# Side chains at the interface of a Rad25 minibinder

The starting design was a 94-residue minibinder that laid its second helix against the ATP-binding domain of Rad25, a putative DNA 3'-5' helicase from Halobacterium salinarum. All structures and binding outcomes described here were predicted by computation, not measured.

Target sequence: VDRFEDASAGVLVGPPGSGKTVAAMGALESVGGETLVLVPSRELATQWREELLANTSLTGDQIGEYHGGEKRVRPVTIATYQTAGMDRHRHVFDDREWGLIVYDEVHHIPAEVARRSASLQSKHRLGLTATPVREDDKEADIYTLVGRPI

Starting binder: QPPTAKELQEFGKEVIKKVEELARKEGVDVESPENIQFLFILFLQGEQYYEAKNTSPRLLKQFYENLELLEKEPFAKGKDQEILLRLFKEILAQ

A model of the two together, with the target as the first chain:
């Protein structure tokens, strides 16, 4: 029954709007502790909030946004890369031990955020990046390159 | 016993530090935005390597198989990225 070995890495690759985000949400629900989701824009933060509400058991009070328009930390916090890179907000991220950090569009992570995030305390880190999915009905393996059984 | 989160982080940072040092000697601008982005992806891979190596030979084999898949992605195909990945793999082999 353990024929599904976790072949995980720190980067999940798949098409936009596909199973990548849903897989990240599954990891989020499986991992204990607080979750940080880093996104490139406030528009993507809104999409993440909507998808979390639609696809997980989370309620609105459990999801915070941390960017130019909102400064709210909750069990799941969605922050923009820009805000996470600002020195004046550093303590919000540095003073916690995260259960999971999700890097949406990780191949576009800003330099300052990349350096700072390598020093954040987190039990798990998961990067997401887009690639086209084949349309030939073969189930493309969304390869997950990092993870431990929880 | 699996590595702690701190041990994974320290290993990943150490590998990337070594990659950066060697890449500079080959003329790579490790401060360019594209290279910093790719180095962060390799940092995540370094954490996975250390966890897999210290868990089982089966997971380590899966790590290398998955690294081959990553190597084929468009974001890994630039001239600098190919150098960075080669150095990363050489450091892991030590």
């Amino acid at each position: 029954v353990d024929r599904f070995e976790d072949a995980s890495a720190g980067v999940l690759v798949g098409p936009p709007g596909s199973g990548k985000t849903v897989a990240a949400m599954g990891a989020l629900e499986s991992v204990g502790g607080e979750t940080l989701v880093l996104v490139p824009s406030r528009e993507l933060a809104t999409q993440w909030r909507e998808e979390l509400l639609a696809n997980t058991s989370l309620t609105g009070d459990q999801i915070g946004e941390y960017h130019g328009g909102e400064k709210r930390v909750r069990p799941v916090t969605i922050a923009t890369y820009q805000t996470a890179g600002m020195d004046r907000h550093r303590h919000v991220f540095d003073d916690r031990e995260w259960g999971l950090i999700v890097y949406d569009e990780v191949h576009h992570i800003p330099a300052e955020v990349a350096r700072r995030s390598a020093s954040l305390q987190s039990k798990h880190r998961l990067g997401l990046t887009a690639t086209p999915v084949r349309e030939d009905d073969k189930e493309a393996d969304i390869y997950t390159l990092v993870g431990r059984p929880i | 016993q699996p590595p702690t989160a701190k041990e994974l982080q320290e290993f990943g940072k150490e590998v990337i530090k070594k990659v950066e040092e060697l890449a500079r000697k080959e003329g790579v601008d490790v401060e360019s935005p594209e290279n910093i982005q790719f180095l962060f992806i390799l940092f995540l891979q370094g954490e996975q390597y250390y966890e897999a190596k210290n868990t089982s030979p089966r997971l380590l084999k899966q790590f290398y198989e998955n690294l081959e898949l990553l190597e084929k992605e468009p974001f890994a195909k630039g001239k600098d990225q190919e150098i960075l990945l080669r150095l990363f793999k050489e450091i892991l082999a030590q």

On the binder's helix 2, Phe40 occupied a largely nonpolar target patch, Gln37 rested on the target loop around His107, and Glu47 formed a salt bridge with target Arg125. Helix 1 met the target near Ala118, and helix 3 near Tyr143 and Leu145.

Each trial mutated the best binder so far, called the reference, and was compared with it.

## 1. Leu70Phe and Phe75Val

Leu70, on helix 3, grazed target Tyr143 and Leu145, while Phe75, in a loop, rested on target Thr129. The variant scored about level with the reference and was set aside. Phe70 settled against target Leu145, and Val75 only brushed target His107. A small gain may have offset a small loss, or neither mutation mattered much.

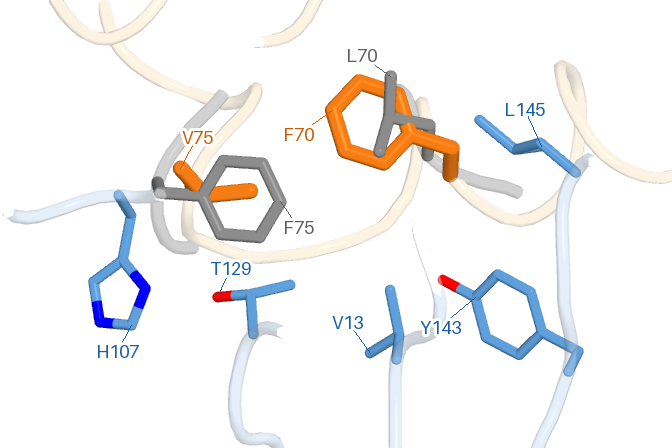
Leu70Phe and Phe75Val are shown near target His107, Thr129 and Leu145, with old side chains gray, new ones orange and target residues blue. In every panel, a dashed line is a polar contact in that particular model; some don't hold up in repeat predictions, and the text doesn't count them.

## 2. Phe40Ala and Leu59Tyr

Phe40 nestled among target Tyr103, Val106, Ile109, Ala114 and Ser117; Leu59, on helix 3, skimmed target Asp6. The pair was predicted to diminish binding and was dropped. Ala40 reached only Ala114, while Tyr59 remained peripheral. The likelier cause was removal of the ring, since a methyl group covers little nonpolar surface.

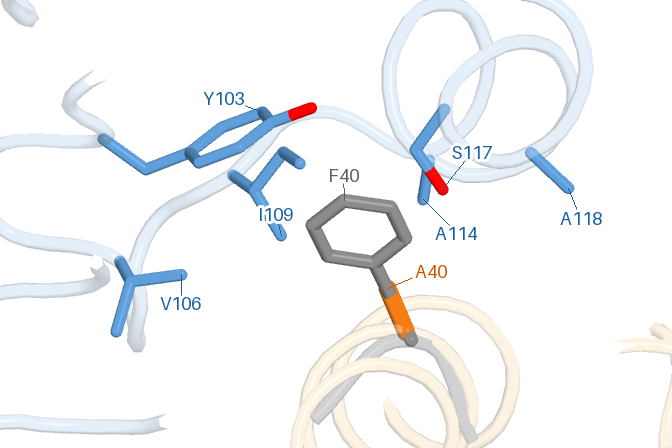
Phe40Ala is shown with target Tyr103, Val106, Ile109 and Ala114.

## 3. Gln9Ser and Phe75Asn

Gln9, on helix 1, hydrogen-bonded to target Gln121 and the target backbone from Ala118 to Leu120. Phe75 lay on target Thr129. Predicted binding hardly changed, and the reference stayed. Both new residues made only glancing contacts, but binder Gln45 gained a hydrogen bond to the backbone of target Val11, and binder Glu47 met target Ala9, perhaps compensating.

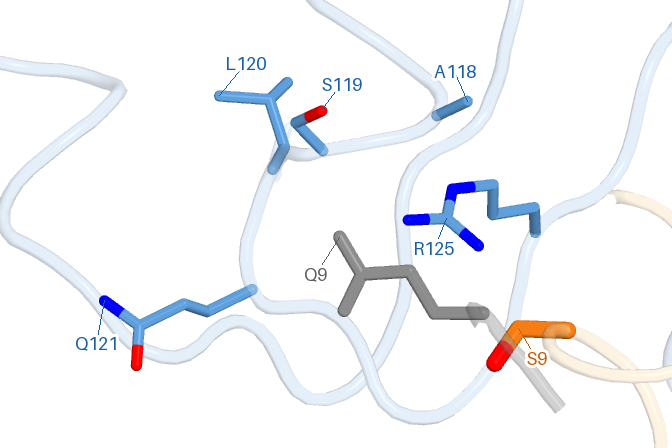
Gln9Ser is shown beside target Ala118, Ser119, Leu120 and Gln121.

## 4. Gln37Ile and Phe40Tyr

Gln37 lay along target His107, His108 and Ile109, a helical turn from Phe40 in its patch. The result was a large predicted loss, and neither mutation was kept. The binder could not be placed reliably, so contacts offered no explanation. A branched side chain might suit the loop poorly, and burying a hydroxyl can be costly.

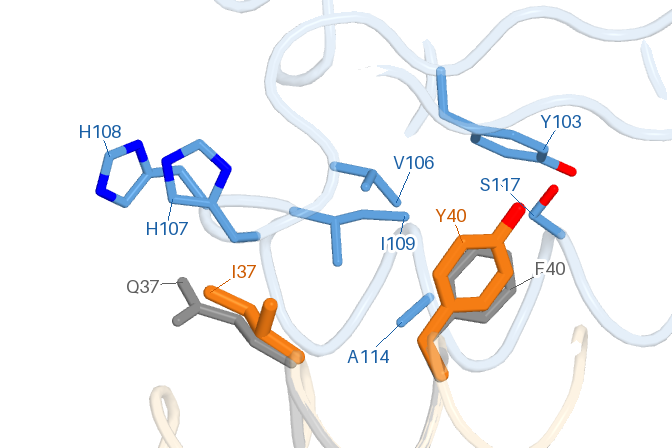
Gln37Ile and Phe40Tyr are laid onto the earlier design's pose, near target Tyr103, His107 and Ile109.

## 5. Gln37Phe and Asn66Thr

Gln37 bordered the target's His107 loop, and Asn66, on helix 3, touched target Leu145. This variant scored far below the reference and was discarded. Its position on the target was uncertain. A bulky ring may fit badly where a flexible amide had sat, although the threonine could also have contributed.

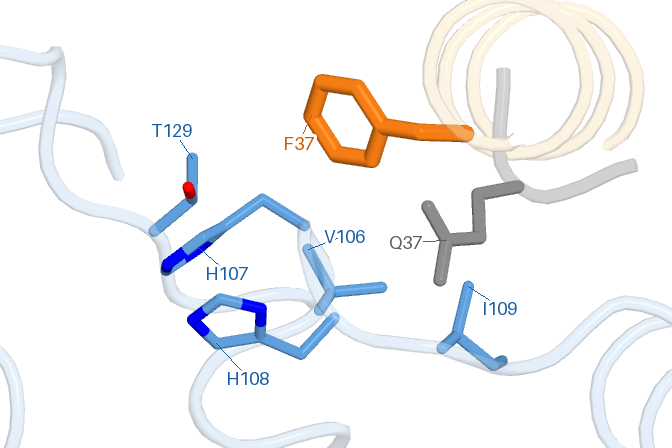
Gln37Phe is shown with target His107, His108 and Ile109.

## 6. Gln37Asn and Phe40Trp

Gln37 and Phe40 both leaned on target Ile109, with the ring also covering target Val106. Mutating them was expected to hurt, so the reference stood. Asn37 hydrogen-bonded to the backbone of Val106 and Ile109. Trp40 lost both residues and reached target Arg125, while binder Phe43 left target Ala118. The larger ring probably fitted the patch less well.

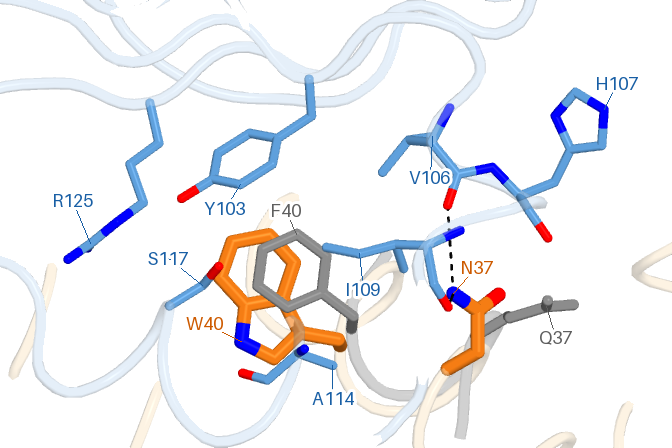
Gln37Asn and Phe40Trp are shown among target Tyr103, Val106, Ile109 and Arg125.

## 7. Phe40Ala and Phe75His

Phe40 filled the patch around target Val106, and Phe75 met target Thr129. The variant was far inferior by the score and was rejected. No dependable arrangement of the complex emerged. The drop exceeded that in trial 2, which shared Phe40Ala, so position 75 may matter more once the central ring is gone, or Tyr59 may have softened the earlier loss.

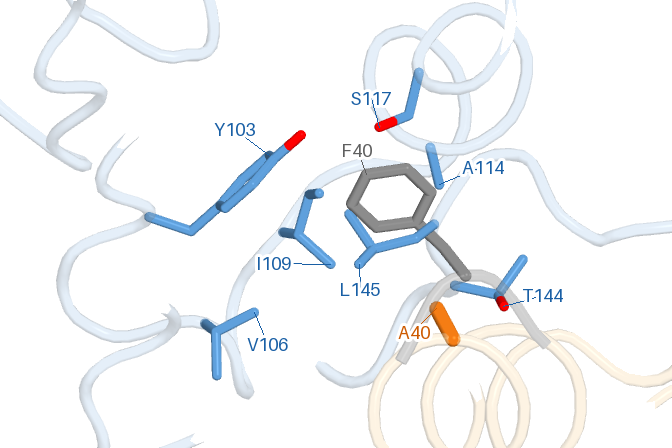
Phe40Ala is shown against target Tyr103, Val106, Ile109 and Ser117.

## 8. Leu8Arg and Gln48Ala

Leu8, on helix 1, had no consistent partner; Gln48, on helix 2, touched target Ala9 and Leu145. These mutations were predicted to boost binding greatly, and the variant became the reference.

Arg8 hydrogen-bonded to the backbone of target Lys123, and Ala48 retained Ala9. Binder Gln37 and Gln45 gained hydrogen bonds to the target backbone at His107 and Val11, respectively. Arginine offered reach and donor groups that leucine lacked, while alanine may have let helix 2 seat better. Their contributions could not be separated.

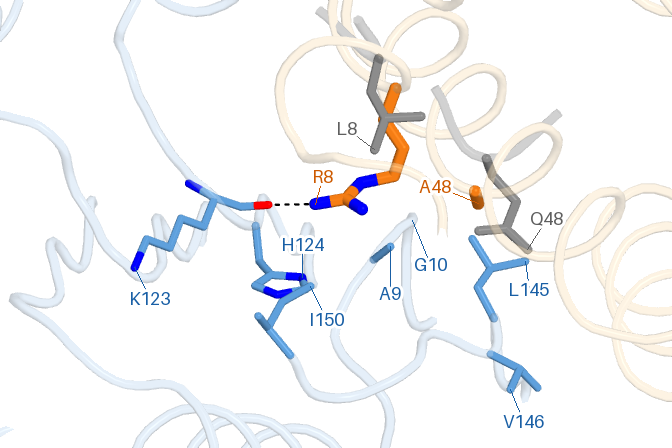
Leu8Arg and Gln48Ala are shown with target Ala9, Lys123 and Leu145.

## 9. Phe40Asn and Leu69Arg

In the new reference, Phe40 held its usual patch and Leu69, on helix 3, lay against target Tyr143. A large predicted loss ruled this pair out. Asn40 touched target Ala114 and hydrogen-bonded to target Ser117, Arg69 found no lasting partner, and the binder shifted. The polar bond apparently could not replace the lost hydrophobic packing.

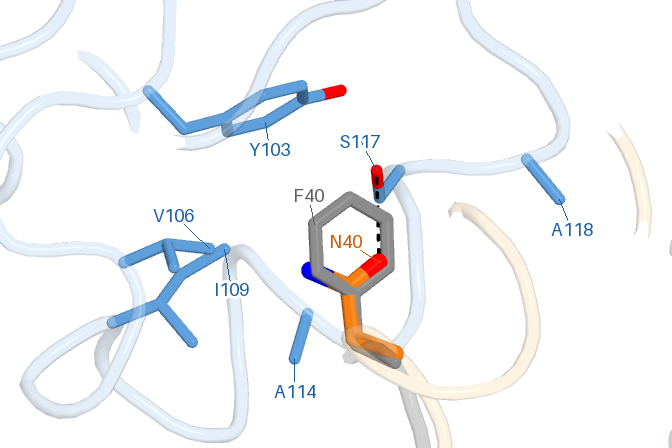
Phe40Asn is shown near target Ile109, Ala114 and Ser117.

## 10. Arg8Lys and Phe40Ser

Arg8 bonded to the backbone of target Lys123, while Phe40 spanned the patch between target Tyr103 and Ala114. The variant scored far below the reference and was not retained. Lys8 preserved the backbone bond and added one to target His124, but Ser40 kept only Ala114. The missing ring was thus the more plausible cause.

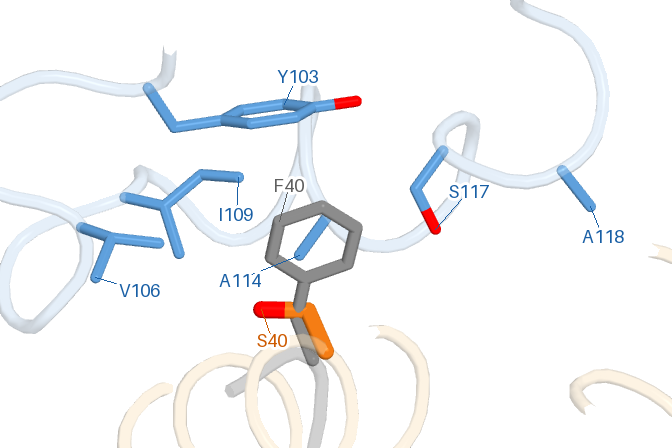
Phe40Ser is shown with target Tyr103, Val106 and Ala114.

## 11. Glu73Pro and Phe75Ile

In the loop after helix 3, Glu73 touched target Val13 and hydrogen-bonded to target Thr131; Phe75 contacted target His107 and Thr129. The pair was roughly neutral by the score, leaving the reference in place. Pro73 lost regular contact, whereas Ile75 lay against Val13 and Thr129. This loop seemed to tolerate different ways of covering the surface.

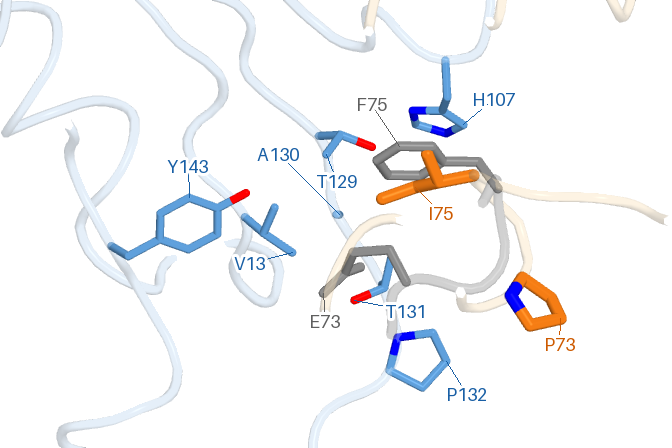
Glu73Pro and Phe75Ile are shown beside target Val13, His107, Thr129 and Thr131.

## 12. Phe63Leu and Asn66Gln

On helix 3, Phe63 grazed target Leu145, and Asn66 rested on target Thr144 and Leu145. The outcome was a predicted gain, and both mutations entered the reference. Leu63 made no persistent contact, but Gln66 hydrogen-bonded to the backbone of target Val13; its extra methylene plausibly brought the amide within reach. Meanwhile, binder Phe40 gained target Ala118, and binder Phe43 lost target Arg125.

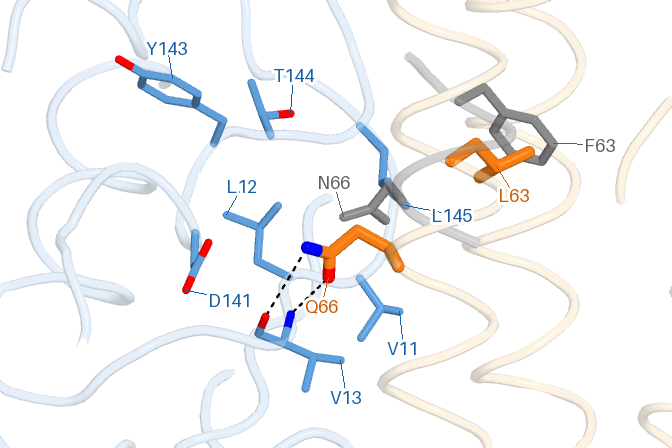
Phe63Leu and Asn66Gln are shown with target Val13, Thr144 and Leu145.

## 13. Leu44Ser and Gln62Tyr

Leu44, on helix 2, sat among target Gly10, Val11, Tyr103 and Arg125. Gln62, on helix 3, skimmed target Tyr143 through Leu145. The pair was predicted to diminish binding sharply and was dropped. Both replacements made only faint contact, and binder Arg8 came near the likewise positive Arg125. Serine probably left a gap, with charge repulsion perhaps adding to the cost.

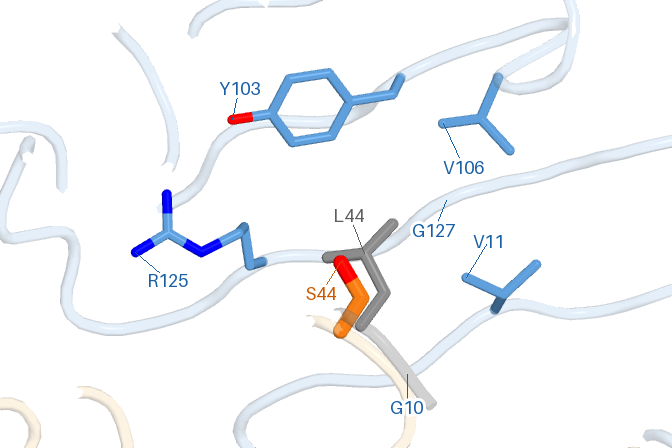
Leu44Ser is shown among target Gly10, Val11, Tyr103 and Arg125.

## 14. Thr55Val and Gln66Met

Thr55, on helix 2, had no regular target contact, while Gln66 bonded to the backbone of target Val13. The variant was inferior by the score, so the reference held. Val55 brushed target Arg148, and binder Phe43 regained target Arg125. Met66 still touched Val13 but could not donate a hydrogen bond, suggesting that the amide mattered beyond its length.

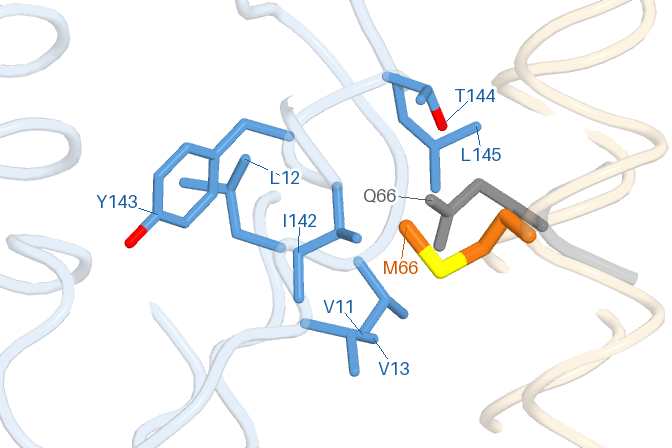
Gln66Met is shown near target Val11, Leu12 and Val13.

## 15. Glu51Asn and Leu63Phe

Neither Glu51, on helix 2, nor Leu63, on helix 3, engaged the target consistently. The variant scored above the reference and replaced it. Asn51 met target Ser8, while the restored Phe63 had no stable partner. Binder Lys13 and Leu70 gained target Ala118 and Val11, respectively, and binder Phe40 lost Ala118. A shorter, neutral residue may have suited the surface near acidic target Glu5 and Asp6, though Phe63 could have acted indirectly.

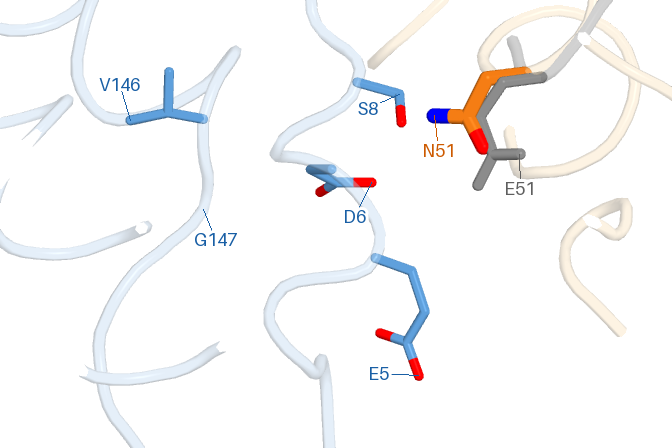
Glu51Asn is shown with target Glu5, Asp6 and Ser8.

## The final design and what the target favors

The best design came from trial 15. It carried Leu8Arg, Gln48Ala, Glu51Asn and Asn66Gln, scored far above the start, and had a confidently predicted interface.

Final binder: QPPTAKERQEFGKEVIKKVEELARKEGVDVESPENIQFLFILFLQGEAYYNAKNTSPRLLKQFYEQLELLEKEPFAKGKDQEILLRLFKEILAQ

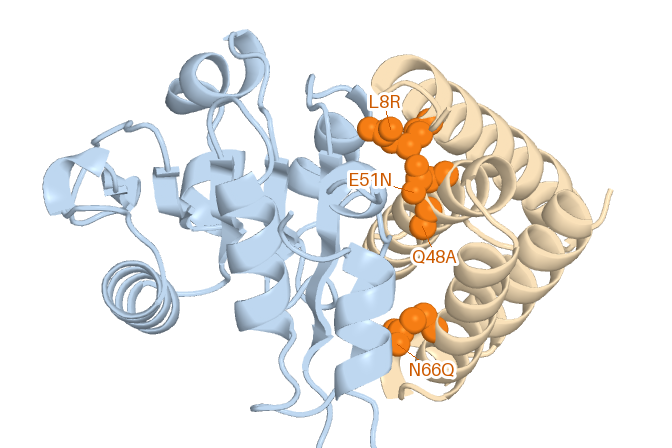
The final complex is shown with the target pale blue, the binder pale orange and side chains that differ from the start as orange spheres.

The predictions favored a hydrophobic center on binder helix 2: phenylalanine at 40 against target Tyr103, Val106 and Ile109, and leucine at 44 against target Gly10 and Val11. Around it, they favored long hydrogen-bonding side chains reaching the target backbone, namely binder Arg8, Gln37 and Gln66, along with a small residue at 48 and a neutral amide at 51. Binder Gln45 and Glu47 supplied further polar contacts but were never varied, while positions 9, 70, 73 and 75 tolerated some substitutions.

Because mutations came in pairs, these preferences remain inferences. With that caution, the predictions argued against smaller, larger or more polar replacements for binder Phe40, nonpolar residues at 37, serine at 44, and removing the amide at 66.